# Editing a minibinder against Zinc finger BED domain-containing protein 4

Target, from Clupeocephala: MVRDALKVMKATLDKVKGMVEFFHKSTRATEKLKSTQRQMDMPELRLKQDCATRWNSTLYMLKRVLESKDAIISTLALINAHIDALDQEEWEALQETCTVLELFEQVTVEISSERYI

Starting binder: SREERKIFYAILAALAALMERVRERYRRLRGGRNEEHREELRRLAREAQEIRDSLFRIMKEASEQ

Backbone model:
Amino acid sequence: MVRDALKVMKATLDKVKGMVEFFHKSTRATEKLKSTQRQMDMPELRLKQDCATRWNSTLYMLKRVLESKDAIISTLALINAHIDALDQEEWEALQETCTVLELFEQVTVEISSERYI
Amino acid sequence: SREERKIFYAILAALAALMERVRERYRRLRGGRNEEHREELRRLAREAQEIRDSLFRIMKEASEQ
């Protein structure tokens, strides 16, 4: 039910956090990611970690991971990393979650306008 | 599993629908100058913040465990 659905999402988010942490803790992995991004003509962007004190940090982490997806997958394969990889369904779940979080950010910004207070 | 993922998508869809309704009501009232419109806009802003905080708590708890 709802608890079981949250458990599935938690497992997926834990994989993403672990992957981001892996890159942050390894200079070799980070430099290889940048190299891979260069080869694919993608922006050389660092992955962002989730921050418990910023309400939108989960959104920003997911957006960066999704826009870097191809480079991340390629880099992990090249360095034979020993971390849990996301499958296609998990990547799709991240996209859907990001879409909803983007809507929340958009509405929050729009309503927070000083024009009506 | 696939069923659990479908339930999660349904939860996301419900939260998105709530936020869209808040945005639509806000847009109908924005630019209004009487006090009733301004009070309703303030109420809508609080509602949007509460929905956002609920989602943030859910996402935080999922990622903290």
């Amino acid at each position: 039910m709802v608890r079981d659905a949250l458990k599935v999402m938690k497992a997926t988010l834990d994989k993403v956090k672990g992957m981001v942490e892996f890159f942050h803790k390894s200079t070799r992995a980070t430099e290889k990611l940048k190299s891979t991004q260069r080869q694919m003509d993608m922006p050389e962007l660092r992955l962002k970690q989730d921050c418990a004190t910023r309400w939108n940090s989960t959104l920003y982490m997911l957006k960066r991971v999704l826009e870097s997806k191809d480079a991340i997958i390629s880099t992990l394969a090249l360095i034979n990393a020993h971390i849990d990889a996301l499958d296609q369904e998990e990547w799709e779940a991240l996209q859907e979650t990001c879409t909803v979080l983007e809507l929340f950010e958009q509405v929050t910004v729009e309503i927070s306008s000083e024009r009506y207070i | 599993s696939r069923e659990e993922r479908k339930i999660f998508y349904a939860i996301l869809a419900a939260l998105a629908a709530l936020m869209e309704r808040v945005r639509e009501r806000y847009r109908r009232l924005r630019g209004g100058r009487n006090e009733e419109h301004r009070e309703e806009l303030r109420r809508l802003a609080r509602e949007a913040q509460e929905i956002r905080d609920s989602l943030f708590r859910i996402m935080k708890e999922a990622s903290e465990q």

All structures and binding effects here are computed, not measured.

## Variant 1

Is predicted binding diminished when the starting binder carries R2Q, V22F and E64K?

Result: Yes, diminished, and the complex cannot be modelled reliably. Glutamine lacks the charge for binder Arg2's salt bridge with target Glu89, while phenylalanine adds bulk where binder Val22 only grazes target Ile111. Either could contribute, as could the charge reversal at peripheral binder Glu64.

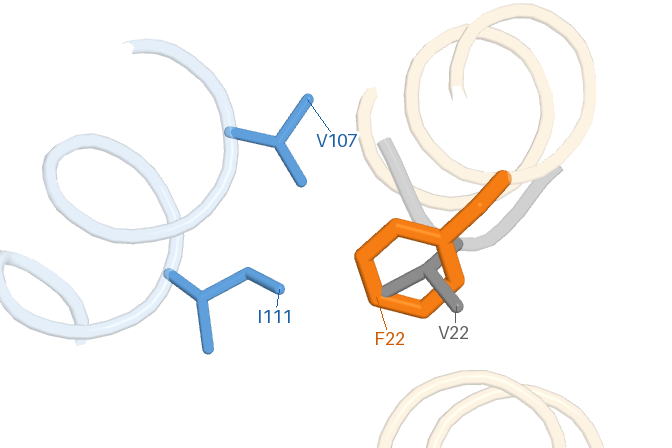
V22F near target Val107 and Ile111, with the old side chain gray, the new one orange and target residues blue. Here and below, any dashes link polar atoms that lie close in one sampled model; the description keeps to bonds found in a majority of the models.

## Variant 2

Is modelled complex formation favoured or disfavoured by I7E, R52Y and Q65M?

Result: Disfavoured, with no dependable placement of the binder. Originally, binder Ile7 rests against target Met1 and Ala5, binder Arg52 against target Trp55 and Phe104, and binder Gln65 against target Lys10. Glutamate seems ill-suited to the first, nonpolar site, but the edits cannot be separated.

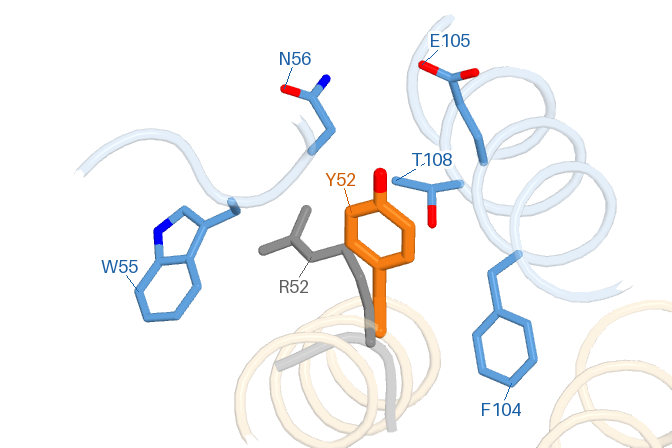
R52Y near target Trp55, Phe104 and Thr108.

## Variant 3

How do R52K and Q65L rate for predicted binding?

Result: Neutral, most likely. Binder Lys52, long and positive like arginine, stays against target Trp55 and trades target Phe104 for Thr108. Binder Leu65 still meets target Lys10. Elsewhere, binder Arg2 loses its salt bridge and Ala62 its packing. Neither edit is kept.

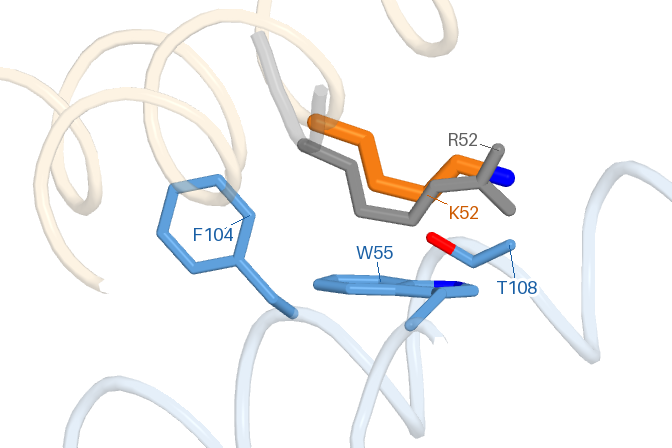
R52K beside target Trp55, Phe104 and Thr108.

## Variant 4

Suppose A16F, M19W and A62V are introduced. What happens to predicted binding?

Result: It weakens greatly, leaving the binder's position uncertain. In the first helix, binder Met19 lies on target Phe104 and Val107, and binder Ala16 skims target Val100, Leu103 and Phe104. Large rings may crowd this patch. Binder position 62, beside target Lys10, grows much less.

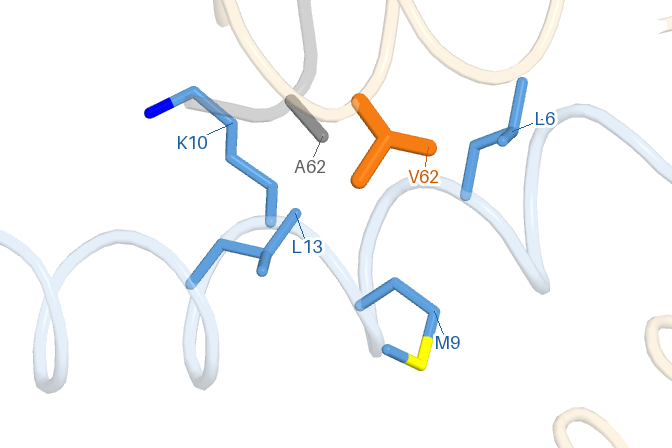
A62V near target Leu6, Met9, Lys10 and Leu13.

## Variant 5

Do F8Y and R23Y diminish computed binding?

Result: No, it is about the same. Binder Tyr8 keeps phenylalanine's contact with target Met9, adds target Leu6 and hydrogen-bonds to target Thr97. Binder Tyr23 preserves the packing on target Val107 and Glu110 and hydrogen-bonds to the latter. However, binder Arg27 loses its salt bridge to that glutamate, perhaps offsetting the gains. The starting binder stays.

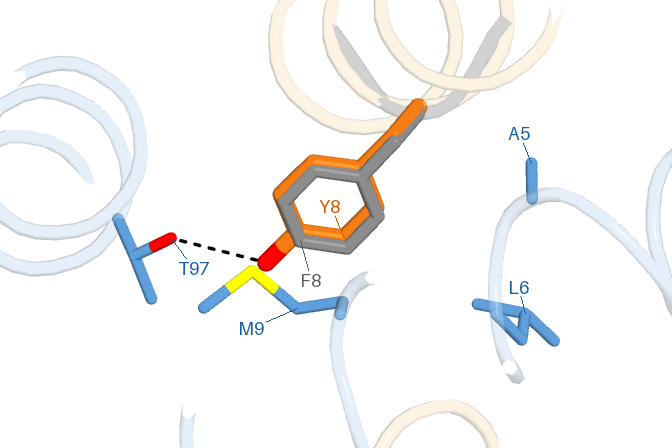
F8Y among target Leu6, Met9 and Thr97.

## Variant 6

Are I7K and E20D predicted to favour or disfavour the complex?

Result: Disfavour it, and no clear binding arrangement emerges. Again a charge replaces binder Ile7 beside target Met1 and Ala5, suggesting a preference for nonpolar character there. But aspartate may also be too short to preserve binder Glu20's contact with target Leu103.

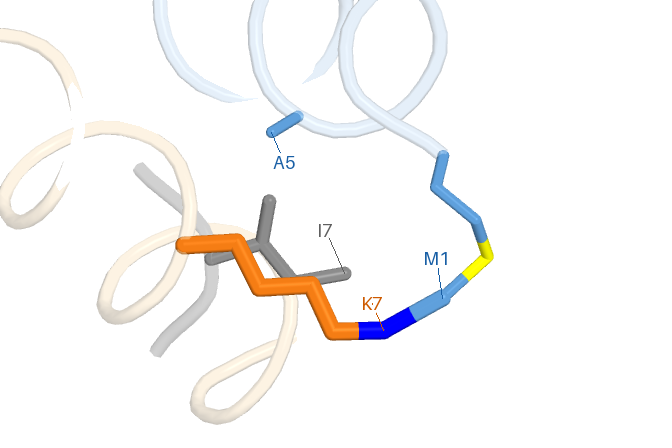
I7K beside target Met1 and Ala5.

## Variant 7

How should we rate R5Y with R23Q?

Result: Beneficial to predicted binding, making this the best design so far. Binder Arg5 gives up its salt bridge with target Glu89, and the tyrosine ring instead lies against target Val8, Glu89 and Ala93. Binder Gln23 retains target Val107 and hydrogen-bonds to target Glu110. Binder Arg2's salt bridge also lapses, so broader packing and polar contact apparently compensate for lost charge pairing. Both edits carry forward.

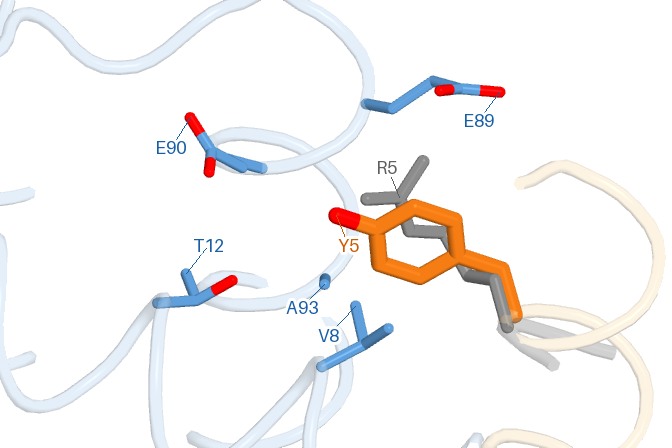
R5Y near target Val8, Glu89 and Ala93.

## Variant 8

What would E3A, L12E and G31A do to the best design so far?

Result: Predicted binding drops sharply, and the model cannot place the binder with confidence. Binder Glu3 and the loop residue Gly31 have little contact to lose, whereas binder Leu12 sits on target Val100. A charge against that hydrophobic side chain, near acidic target Glu96, is the likeliest cause.

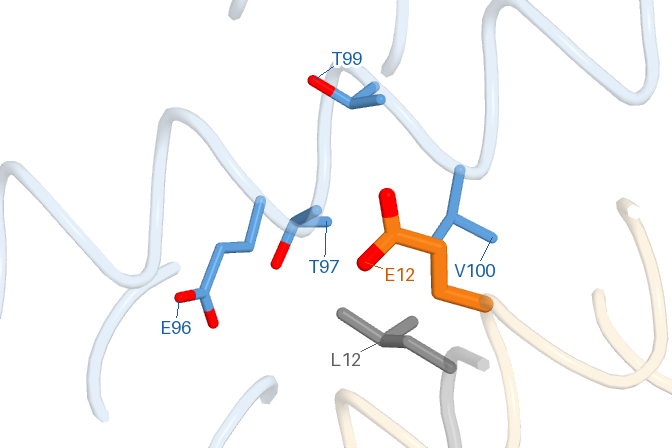
L12E near target Glu96, Thr97 and Val100.

## Variant 9

Is modelled binding diminished in the M59L, A62V variant?

Result: No, it is enhanced, and both edits are kept. In the second helix, binder Leu59 exchanges methionine's contacts with target Leu13 and Thr97 for target Leu101. Binder Ala62 has no steady partner in the preceding design, but valine reaches target Leu6, Met9 and Lys10, plausibly filling a gap. This suggests the first-helix rings, rather than A62V, hurt variant 4.

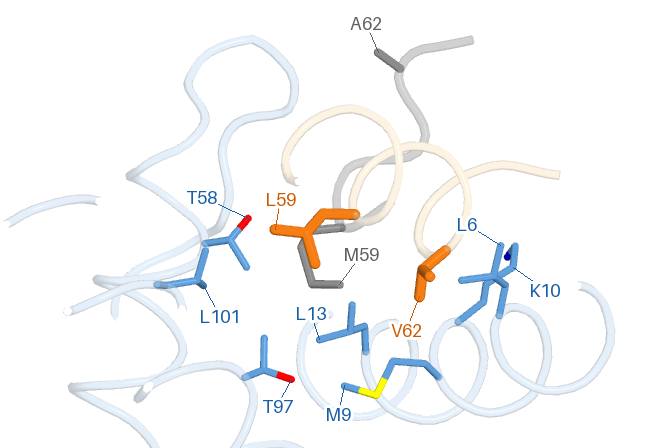
M59L and A62V near target Leu6, Met9, Lys10, Leu13 and Leu101.

## Variant 10

Do M19K and Y26R favour or disfavour predicted complex formation?

Result: They strongly disfavour it, leaving no trustworthy model of the complex. Binder Met19 covers target Leu103, Phe104 and Val107, a greasy surface unsuited to lysine's charge. Replacing binder Tyr26 also removes a ring from target Ile111 and Glu114, so the loss may have several sources.

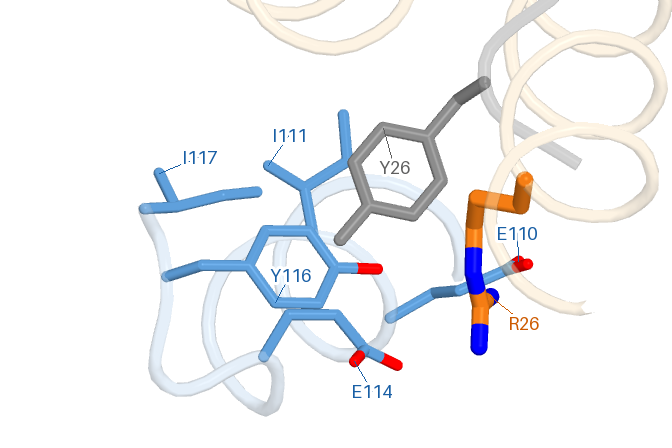
Y26R, overlaid on the earlier design's pose, near target Glu110, Ile111 and Glu114.

## Variant 11

What rating do R2E and M19S earn?

Result: Very harmful to predicted binding, with the binding mode unresolved. Binder Arg2, which pairs with target Glu89 again in the best design so far, becomes a potentially repelling acid. Small, polar serine probably cannot cover binder Met19's hydrophobic patch. Larger, charged and smaller replacements for Met19 all accompany large losses, though never as lone edits.

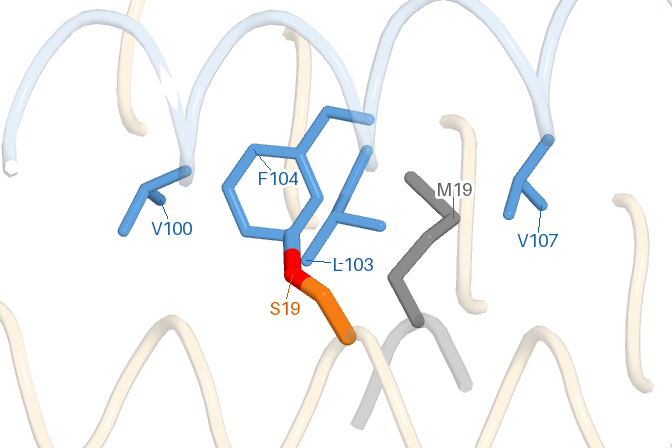
M19S near target Leu103, Phe104 and Val107.

## Variant 12

Suppose the binder receives I58N and E64Y. How does computed binding respond?

Result: It weakens greatly. Binder Asn58 actually contacts target Leu6 more than isoleucine does, while binder position 64 loses only a faint touch on target Lys10. Farther away, binder Glu4 leaves target Asp4 and Ala5, and binder Tyr5 loses a hydrogen bond to target Thr12. The contacts do not readily explain so large a drop.

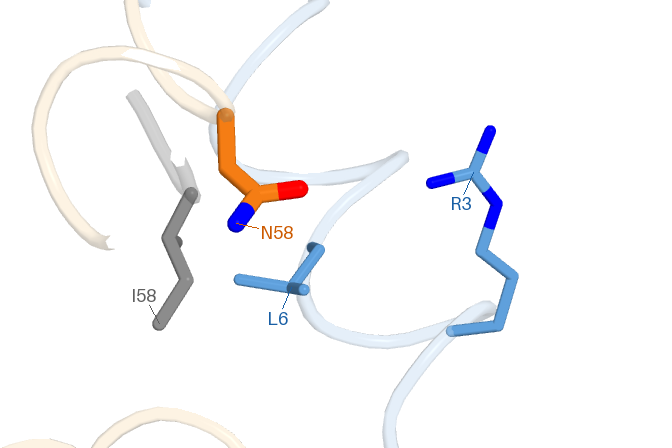
I58N near target Arg3 and Leu6.

## Variant 13

Is binding expected to diminish with A16M and V62E?

Result: Yes. Binder Met16 keeps alanine's contact with target Val100 and adds target Leu103, but binder Glu62 loses valine's hold on target Leu6, Met9 and Lys10. That lost packing probably outweighs the gains, and the nearby lysine offers glutamate no steady salt bridge.

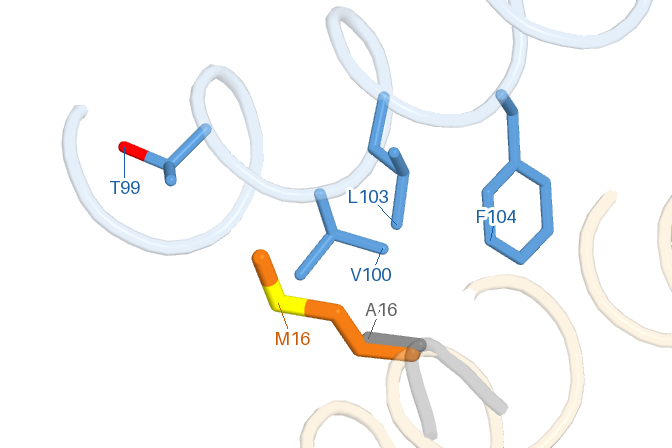
A16M near target Val100, Leu103 and Phe104.

## Variant 14

Is the modelled complex favoured or disfavoured by L15A, G31A and K60M?

Result: Disfavoured, although the edited sites change little. Binder position 15 still brushes target Phe104, position 31 stays clear, and position 60 shifts a light touch from target Ala52 to Lys17. Elsewhere, binder Leu41 and Leu55 lose target Tyr116 and Leu101, respectively. Shrinking binder Leu15 may loosen the helices' packing, but that is conjecture.

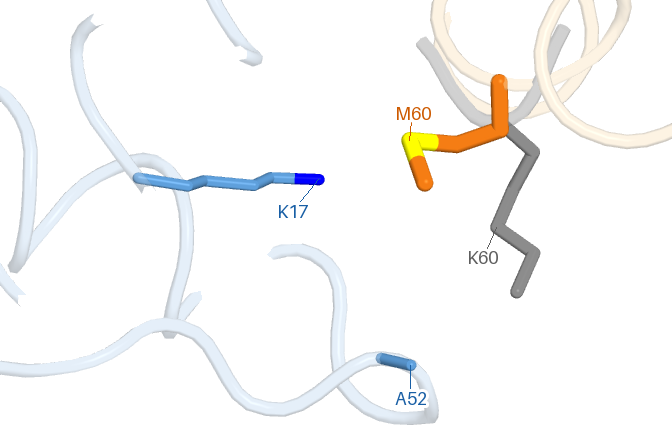
K60M near target Lys17 and Ala52.

## Variant 15

How would you rate Y9L, F56D and E61A?

Result: Highly beneficial to predicted binding, and all carry forward. Binder Asp56 trades phenylalanine's packing on target Trp55 for a hydrogen bond to its backbone and a salt bridge with target Arg54, a good match for a small acid. Binder Leu9 gives up tyrosine's backbone hydrogen bond to target Ala93 and packs against target Glu96 and Thr97. Binder Ala61 merely grazes target Leu6. The aspartate is an attractive explanation, but no variant isolates it.

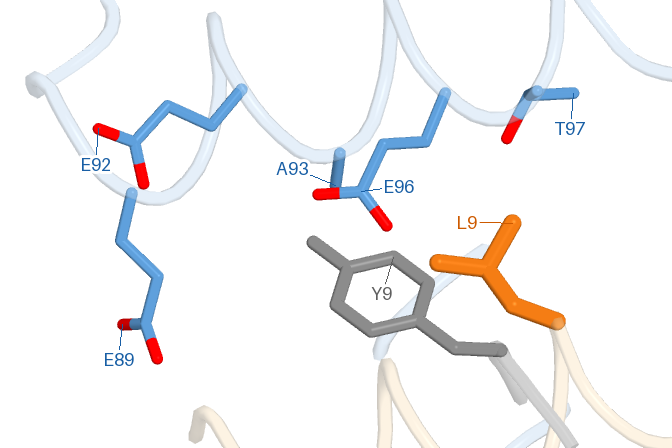
Y9L near target Ala93, Glu96 and Thr97.

## Variant 16

If L9R, G31E and A45M are introduced, what becomes of predicted binding?

Result: It weakens. Binder Arg9 forms salt bridges with target Glu92 and Glu96, binder Met45 settles against target Ile111, and binder Glu31 finds no partner. Yet the binder shifts: its Arg2, Tyr5 and Leu15 lose contacts with target Glu89, Met9 and Phe104, respectively. The new interactions apparently cannot repay the altered fit.

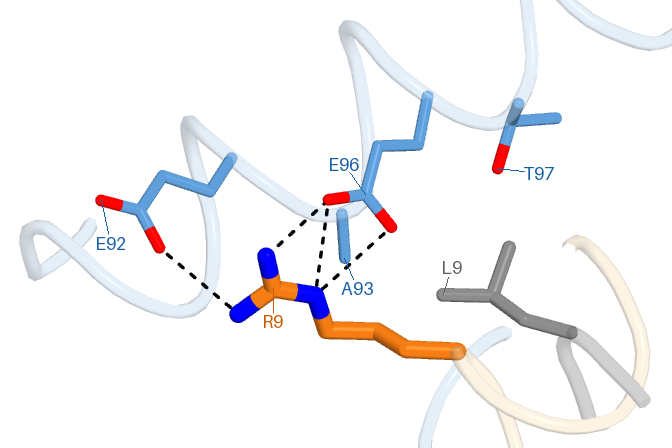
L9R near target Glu92, Glu96 and Thr97.

## What the target wants

Variant 15 is the best overall, with a confidently modelled interface and much better predicted binding than the start. It carries R5Y, Y9L, R23Q, F56D, M59L, E61A and A62V.

Final binder: SREEYKIFLAILAALAALMERVQERYRRLRGGRNEEHREELRRLAREAQEIRDSLDRILKAVSEQ

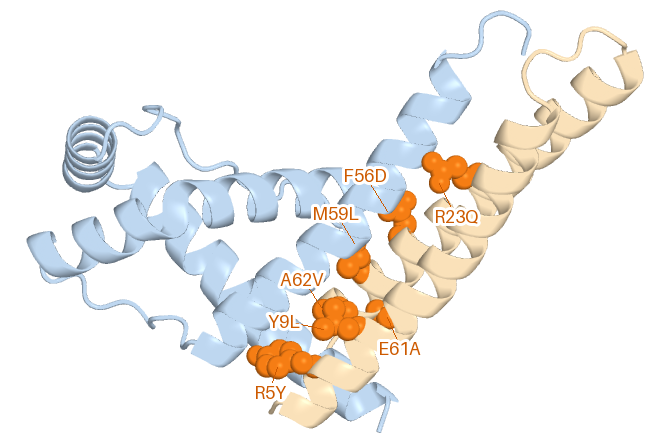
The final complex, with the target pale blue, the binder pale orange and side chains that differ from the start as orange spheres.

The predictions favour a hydrophobic centre, with binder Leu15, Met19, Ile51 and Leu55 around target Phe104. Along the target's first helix, they favour nonpolar binder Ile7, aromatic residues at binder positions 5 and 8, and compact binder Val62. Leucine suits binder positions 9 and 59.

At the edges, they favour matched polar groups: binder Asp56 by target Arg54 and Trp55, and binder Gln23, Arg27 and Arg30 around target Glu110, with binder Tyr26 against target Ile111.

Since edits always come in groups, the cautions are inferences. The predictions discourage charges at binder positions 7, 12, 19 and 62, large rings at 16 and 19, shrinking Leu15 or Met19, and adding salt bridges at the expense of the overall fit.